# Fitting a minibinder to a plasmid stabilization protein

A surface that mixes exposed strand backbone, oily side chains and charged groups poses a chemical problem: a binder must cover the nonpolar parts without stripping polar groups of water and leaving them unpartnered. The target here, a plasmid stabilization system protein from Pasteurellaceae, presents such a surface. All structures are computer models, and every effect on binding is predicted from them rather than measured.

Target sequence: MVPEMPPKKYVVSPQAHTNLENIFLNVAFYTCSYQSSEKLFDELFGTFELLALFPTMGIKGNLNGTREFYKRGYRIVYEVQDEYVIILAVLHCKQNIHKE

Starting binder, 93 residues: MSEEELIEEAKEIIRDLMRLIGYEKDPDLREQVSRYKVLLALSNNPRELFEVQSQQFFNLMYIAEFKISTEEQRKFYKRFFKTVIKFVLAERQ

Computed backbone of the complex, before any changes:
């Protein structure tokens, strides 16, 4: 019998922590409400927990060794390690209308 | 809530995390606590102090994530991000 090997944990990298802080602050800033940020928090962190349980649920990313999962317009970039998944970045999908 | 109350809330969150991970038994964590004690004492206003607290929390969580359950991990992140958001909203007022 092959031993169970799923990561059961997730770890938030320093970059991802910075990403999340900015995301939650921006939502709170524009809505003047921490409840909106709290809902987004629950959805994103619930997704990290899900990725820890099902590490291959995301698609292969552009960088070797990374995977990506999309939630509510956010791209979660992560990597599967032996004992955990590491959340490398949380980026707003390219909804940016900046193209001038 | 006032900025001072939120600073106390952050302090409590950090203290709870340090207790949970047994920082007293880890020389590197004890050194980190001493370093942050100095940085906190050098802070000149509520914003600087809260920024140092945020730095401390993040560094502790990076270590703690390997030692605590995912349920505890989520609870600590939720408590702290909620405090961060409230602090920013208080600054706007």
């Amino acid at each position: 019998m092959v031993p169970e090997m799923p990561p059961k944990k997730y770890v938030v990298s320093p970059q991802a922590h910075t990403n999340l802080e900015n995301i939650f602050l921006n939502v709170a800033f524009y809505t003047c409400s921490y409840q909106s940020s709290e809902k987004l928090f629950d959805e994103l962190f619930g997704t990290f927990e899900l990725l820890a349980l099902f590490p291959t649920m995301g698609i292969k990313g552009n960088l070797n060794g990374t995977r990506e999962f999309y939630k509510r317009g956010y791209r979660i970039v992560y990597e599967v390690q032996d004992e955990y998944v590491i959340i490398l970045a949380v980026l707003h999908c390219k909804q940016n209308i900046h193209k001038e | 809530m006032s900025e001072e109350e939120l600073i106390e809330e952050a302090k409590e969150i950090i203290r709870d995390l340090m207790r949970l991970i047994g920082y007293e038994k880890d020389p590197d964590l004890r050194e980190q606590v001493s370093r942050y004690k100095v940085l906190l004492a050098l802070s000149n206003n509520p914003r600087e102090l809260f920024e140092v607290q945020s730095q401390q929390f993040f560094n502790l969580m990076y270590i703690a994530e390997f030692k605590i359950s995912t349920e505890e991990q989520r609870k600590f992140y939720k408590r702290f991000f909620k405090t961060v958001i409230k602090f920013v909203l208080a600054e706007r007022q």

Binder helix 3 lies along the target's strand around V11 and the neighboring helix at P14 and H17. Binder helix 4 crosses a hydrophobic patch that includes target F24, F41 and F45, bordered by acidic residues. Each round mutates the incumbent, the best binder so far.

## Round 1: Position 62

Changing Y to W at position 62, in helix 3, is predicted to improve binding. The tyrosine rests against target V11 and P14, and tryptophan adds V12 and S13. Its larger ring system probably covers more of this strand-to-helix junction. The mutant becomes the incumbent.

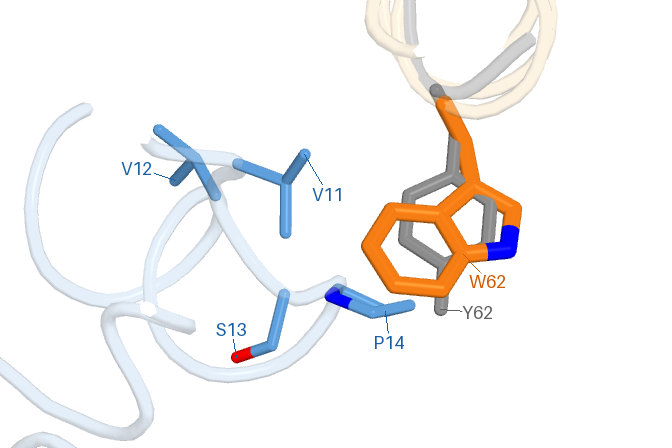
Y to W at binder position 62 beside target V11, V12, S13 and P14, with the old side chain gray, the new one orange and target residues blue. Here and below, any dashes link polar atoms that lie close in one sampled model; only those that persist from model to model count as bonds in the text.

## Round 2: Positions 65 and 73

E to Q at position 65 and Q to R at position 73 together are predicted to impair binding severely. In helix 3, residue 65 loses its hydrogen bonds with target K9 and V12. In helix 4, residue 73 loses one to the target's Y10 backbone and brings positive charge near target K9. Either change could loosen the hold on the strand, and neither is kept.

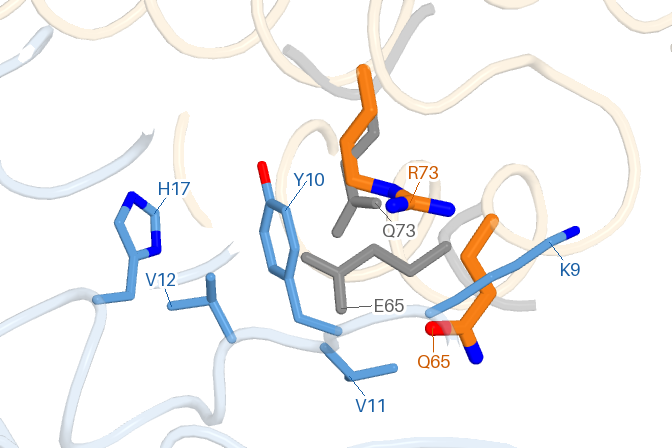
E to Q at 65 and Q to R at 73, with target K9, Y10, V11 and V12.

## Round 3: Positions 74 and 81

With R to Y at position 74 and F to V at position 81, both in helix 4, predicted binding deteriorates sharply. Binder R74 forms salt bridges with target D42 and E49, while F81 nestles among target L20, E21, F24, F41 and F45. The mutant cannot be placed reliably, so its contacts are unknown. Lost charge and lost bulk are both plausible causes, and the incumbent stays.

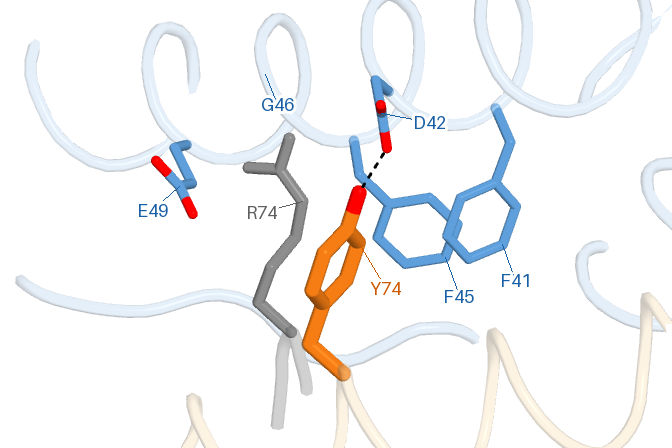
R to Y at 74, with target D42, F45 and E49.

## Round 4: Position 62

Substituting W to E at position 62 is predicted to impair binding greatly. Where tryptophan spans target V11 through P14, glutamate only grazes P14 and H17. A smaller, charged side chain seems a poor cover for this largely nonpolar spot, so W62 remains.

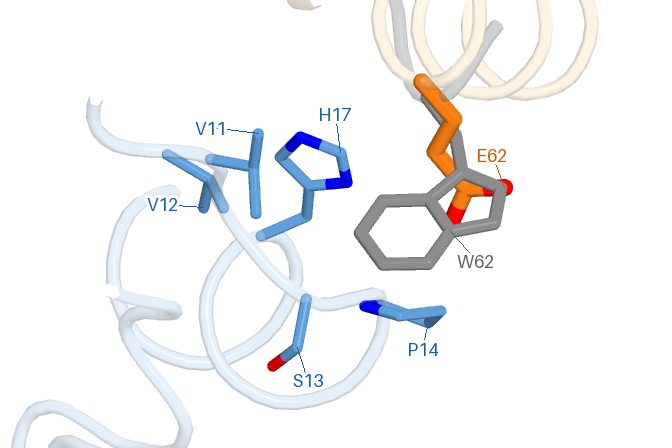
W to E at 62, with target V11 through P14 and H17.

## Round 5: Position 81

A change of F to M at position 81 brings a large predicted loss of binding. Of the phenylalanine's target neighbors, methionine keeps only F24. Being hydrophobic is evidently not enough: the pocket appears to need a broad, rigid ring to reach its several walls at once. F81 is retained.

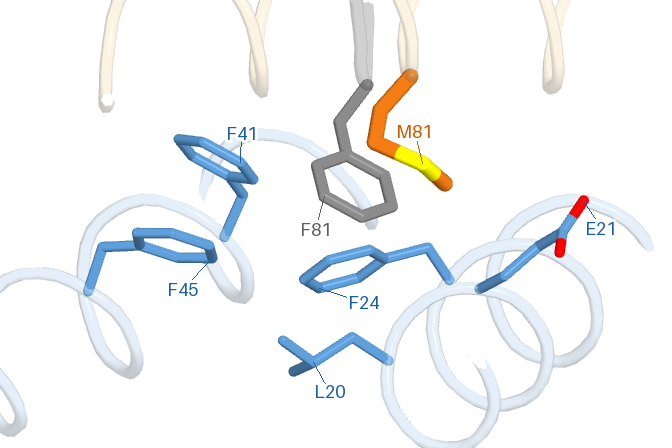
F to M at 81, with target L20, E21, F24, F41 and F45.

## Round 6: Positions 54 and 62

Pairing S to V at position 54 with W to Y at position 62, both in helix 3, is predicted to impair binding. Valine cannot make the serine's hydrogen bond to target E21, and tyrosine gives up contact with target V12. The result agrees with round 1's preference for tryptophan, though the valine may contribute. Both are discarded.

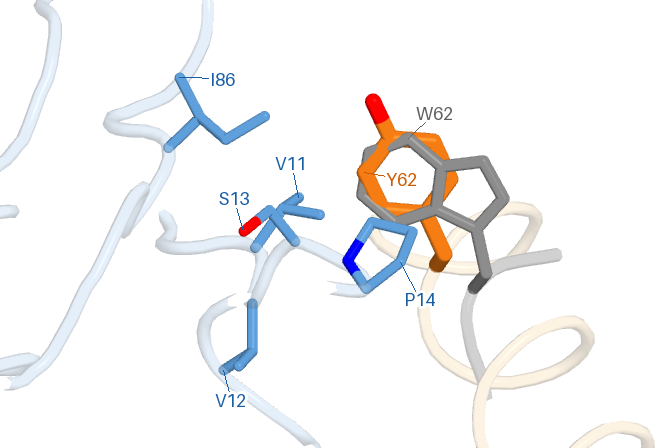
W to Y at 62, with target V11, V12, S13 and P14.

## Round 7: Positions 88 and 92

V to I at position 88 and R to F at position 92, near the end of helix 4, are predicted to impair binding substantially. Isoleucine keeps target L25 but loses A28 and F29. Phenylalanine finds no stable partner, whereas arginine touches target F29 and C32 and hydrogen-bonds to the F29 backbone. Added hydrophobicity buys no extra contact at these positions, and the pair is dropped.

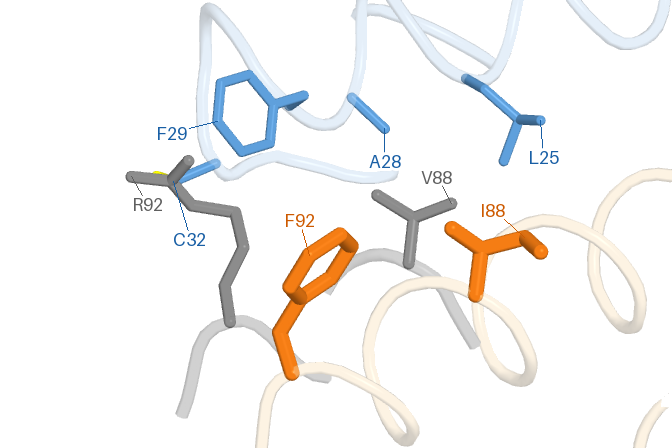
V to I at 88 and R to F at 92, with target L25, A28, F29 and C32.

## Round 8: Position 86

Changing K to F at position 86, in helix 4, leaves predicted binding essentially unchanged. Both side chains lean on target Y34, suggesting that a ring offers little beyond what lysine's hydrocarbon stretch already supplies. The incumbent keeps K86.

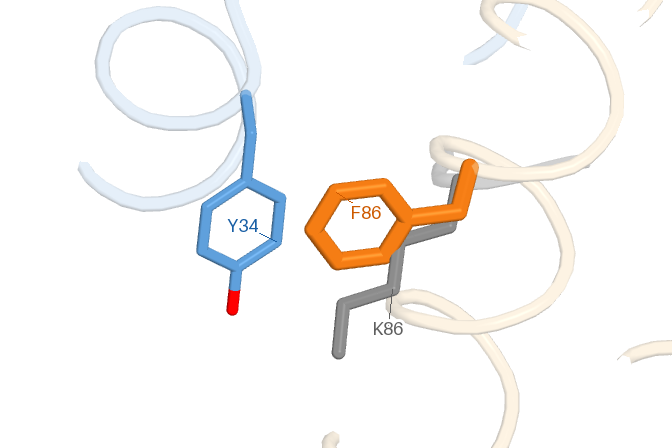
K to F at 86, with target Y34.

## Round 9: Position 85

The mutation I to L at position 85, in helix 4, is predicted to impair binding markedly. Leucine keeps target Y34 and S37 and adds F24, so the local contacts do not explain the loss. Elsewhere, binder F58 slips from target E21 and binder V88 from target F29, hinting that the different branching shifts the fit. I85 stays.

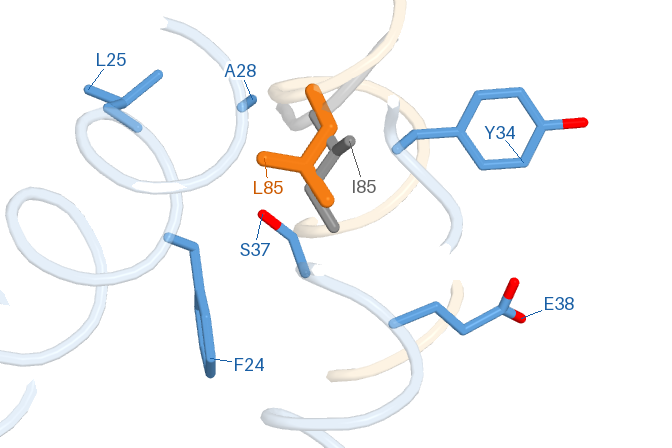
I to L at 85, with target F24, Y34 and S37.

## Round 10: Positions 58 and 90

Binding is predicted to weaken with F to Y at position 58 and A to K at position 90. In helix 3, residue 58 still meets target H17 but trades E21 for P14. Residue 90, in helix 4, has no lasting target contact in either form. The tyrosine is the more obvious suspect, but it is not tested alone, and neither mutation is adopted.

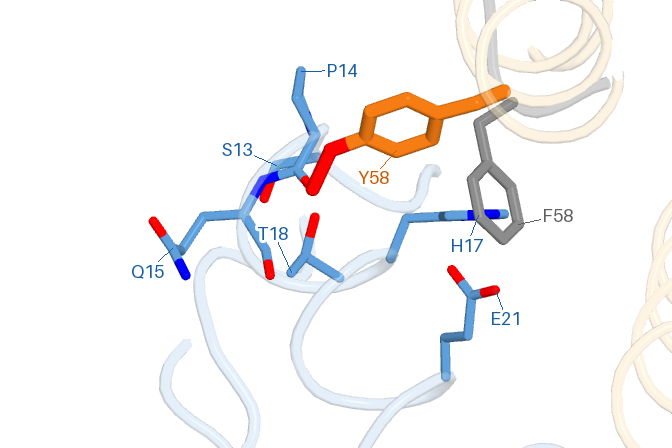
F to Y at 58, with target P14, H17 and E21.

## Round 11: Positions 77 and 89

Combining Y to R at position 77 with L to F at position 89, both in helix 4, is predicted to impair binding heavily. Arginine still reaches target V12, F41 and F45, but loses the tyrosine's hydrogen bond to target H17 and puts charge in nonpolar surroundings, which may be costly. Residue 89 swaps target C32 and Y34 for A28 and F29. Binder E65 and I68 also lose backbone hydrogen bonds to target K9. The incumbent stands.

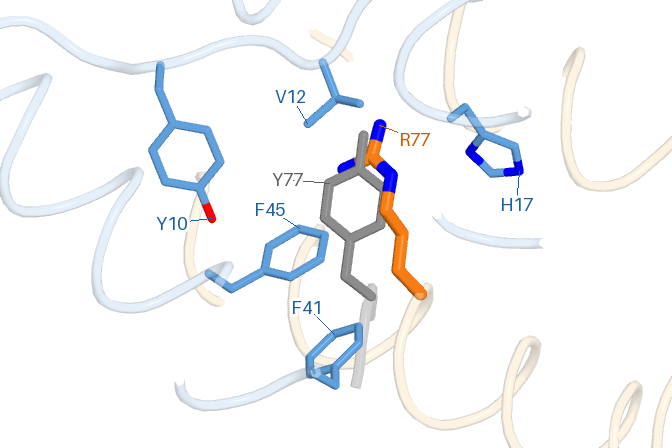
Y to R at 77, with target V12, H17, F41 and F45.

## Round 12: Positions 70 and 77

Together, T to N at position 70 and Y to H at position 77 are predicted to improve binding. At the start of helix 4, threonine touches target E49, whereas asparagine hydrogen-bonds to the backbone of target K8 and Y10. Histidine preserves the tyrosine's contacts with target V12, F41 and F45 and its hydrogen bond to H17. The new backbone bonds are an appealing explanation, although credit cannot be divided. Both mutations enter the incumbent.

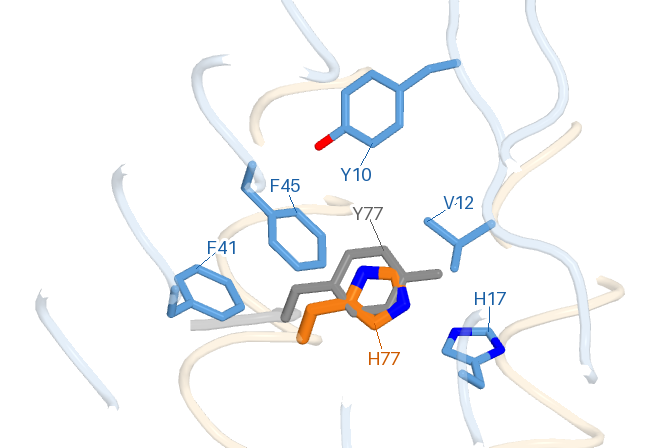
Y to H at 77, with target V12, H17, F41 and F45.

## Round 13: Position 62

Making the change W to T at position 62 is predicted to impair binding. Threonine merely brushes target P14, abandoning V11, V12 and S13. Since it is uncharged, this suggests that coverage matters here in its own right. W62 remains.

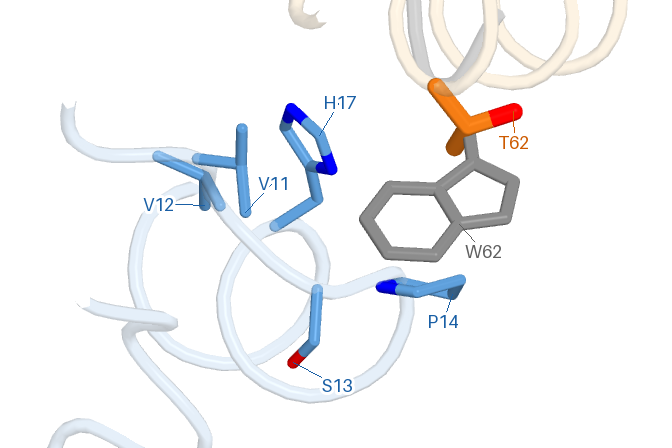
W to T at 62, with target V11 through P14 and H17.

## Round 14: Positions 58 and 88

F to K at position 58, alongside V to G at position 88, is predicted to improve binding. Lysine stays against target H17 and exchanges contact with E21 for a hydrogen bond to T18. Glycine only skims target L25 and F29, while binder L89 gains F29 and binder F57 and F81 gain target H17. Binder H77 loses its hydrogen bond to that histidine. The new polar contact, the room left by glycine, or both may help, and the pair is carried forward.

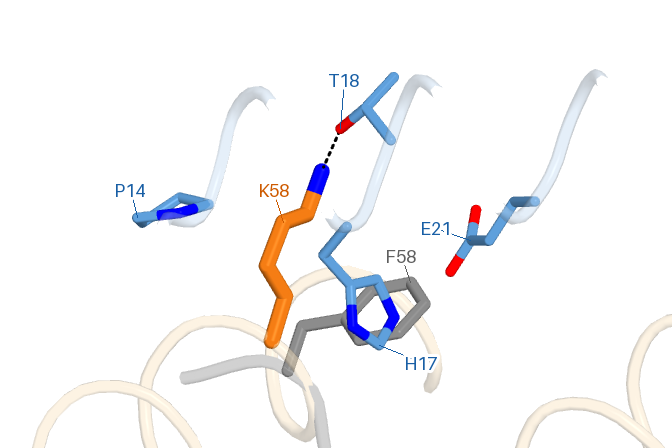
F to K at 58, with target H17, T18 and E21.

## Round 15: Positions 14 and 44

With I to L at position 14, in binder helix 1, and N to K at position 44, in a binder loop, predicted binding is about the same. Neither position engages the target consistently before or after, which likely explains the indifference. The incumbent is unchanged.

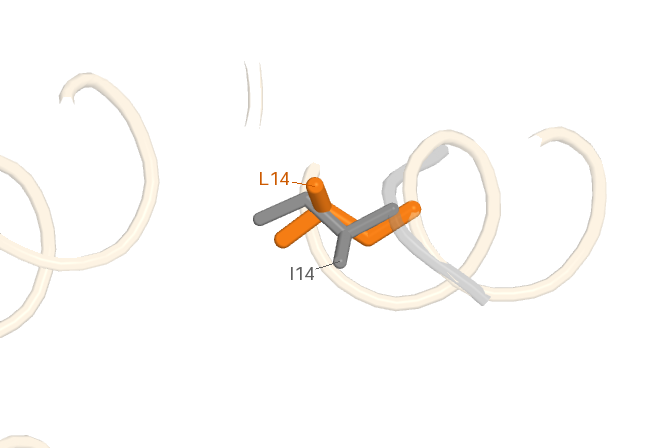
I to L at binder position 14, with no target residue close enough to draw.

## Round 16: Positions 58 and 84

K to H at position 58 and V to R at position 84 are predicted to impair binding. Histidine keeps target H17 but loses the hydrogen bond to T18. In helix 4, arginine gives up the valine's contact with target L25 and forms a salt bridge with target E21. That exposed ion pair apparently cannot offset the losses, and neither mutation is kept.

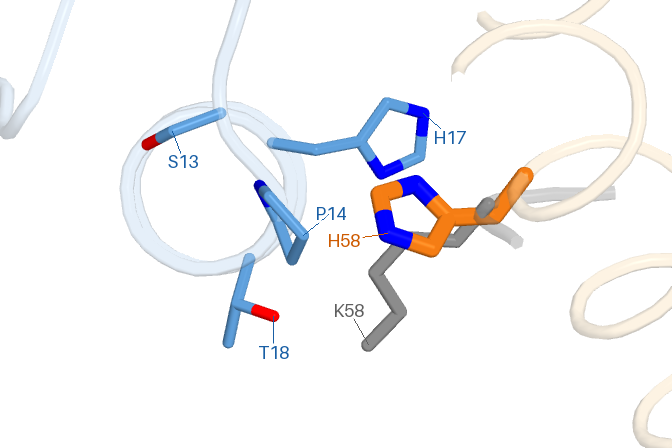
K to H at 58, with target P14, H17 and T18.

## The final design

The best binder comes from round 14 and carries F to K at 58, Y to W at 62, T to N at 70, Y to H at 77 and V to G at 88. It is predicted to bind far better than the start, with a confidently modelled interface.

Final sequence: MSEEELIEEAKEIIRDLMRLIGYEKDPDLREQVSRYKVLLALSNNPRELFEVQSQQFKNLMWIAEFKISNEEQRKFHKRFFKTVIKFGLAERQ

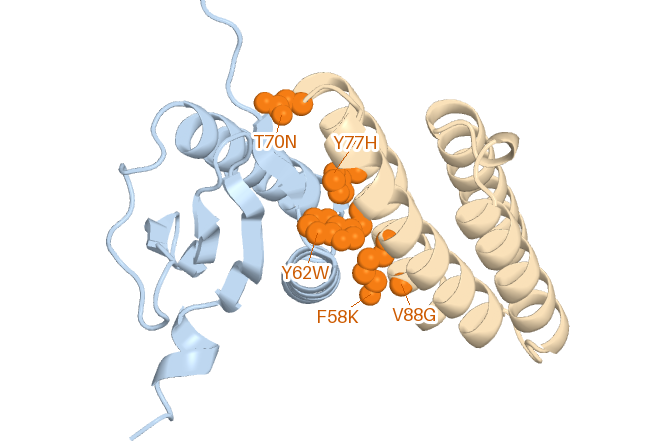
The final complex, with the target pale blue, the binder pale orange and side chains that differ from the start as orange spheres.

## What this target wants

The predictions most clearly favor three binder side chains, each tested by single mutations: a broad tryptophan at 62 over target V11 through P14, phenylalanine at 81 among target L20, F24, F41 and F45, and isoleucine at 85 against target Y34.

Evidence from paired mutations is less direct. It favors hydrogen-bonding partners for the target's strand backbone at binder E65, N70 and Q73, and a positive R74 facing target D42 and E49. It also supports a ring with a polar group at 77, lysine at 58 reaching target T18, a nonpolar residue at 84 against target L25, little bulk at 88, and arginine at 92 beside target F29.

The models argue against shrinking 62, removing the ring at 81, or assuming that leucine can replace isoleucine at 85. More tentatively, they discourage positive charge near target K9 or at binder position 77.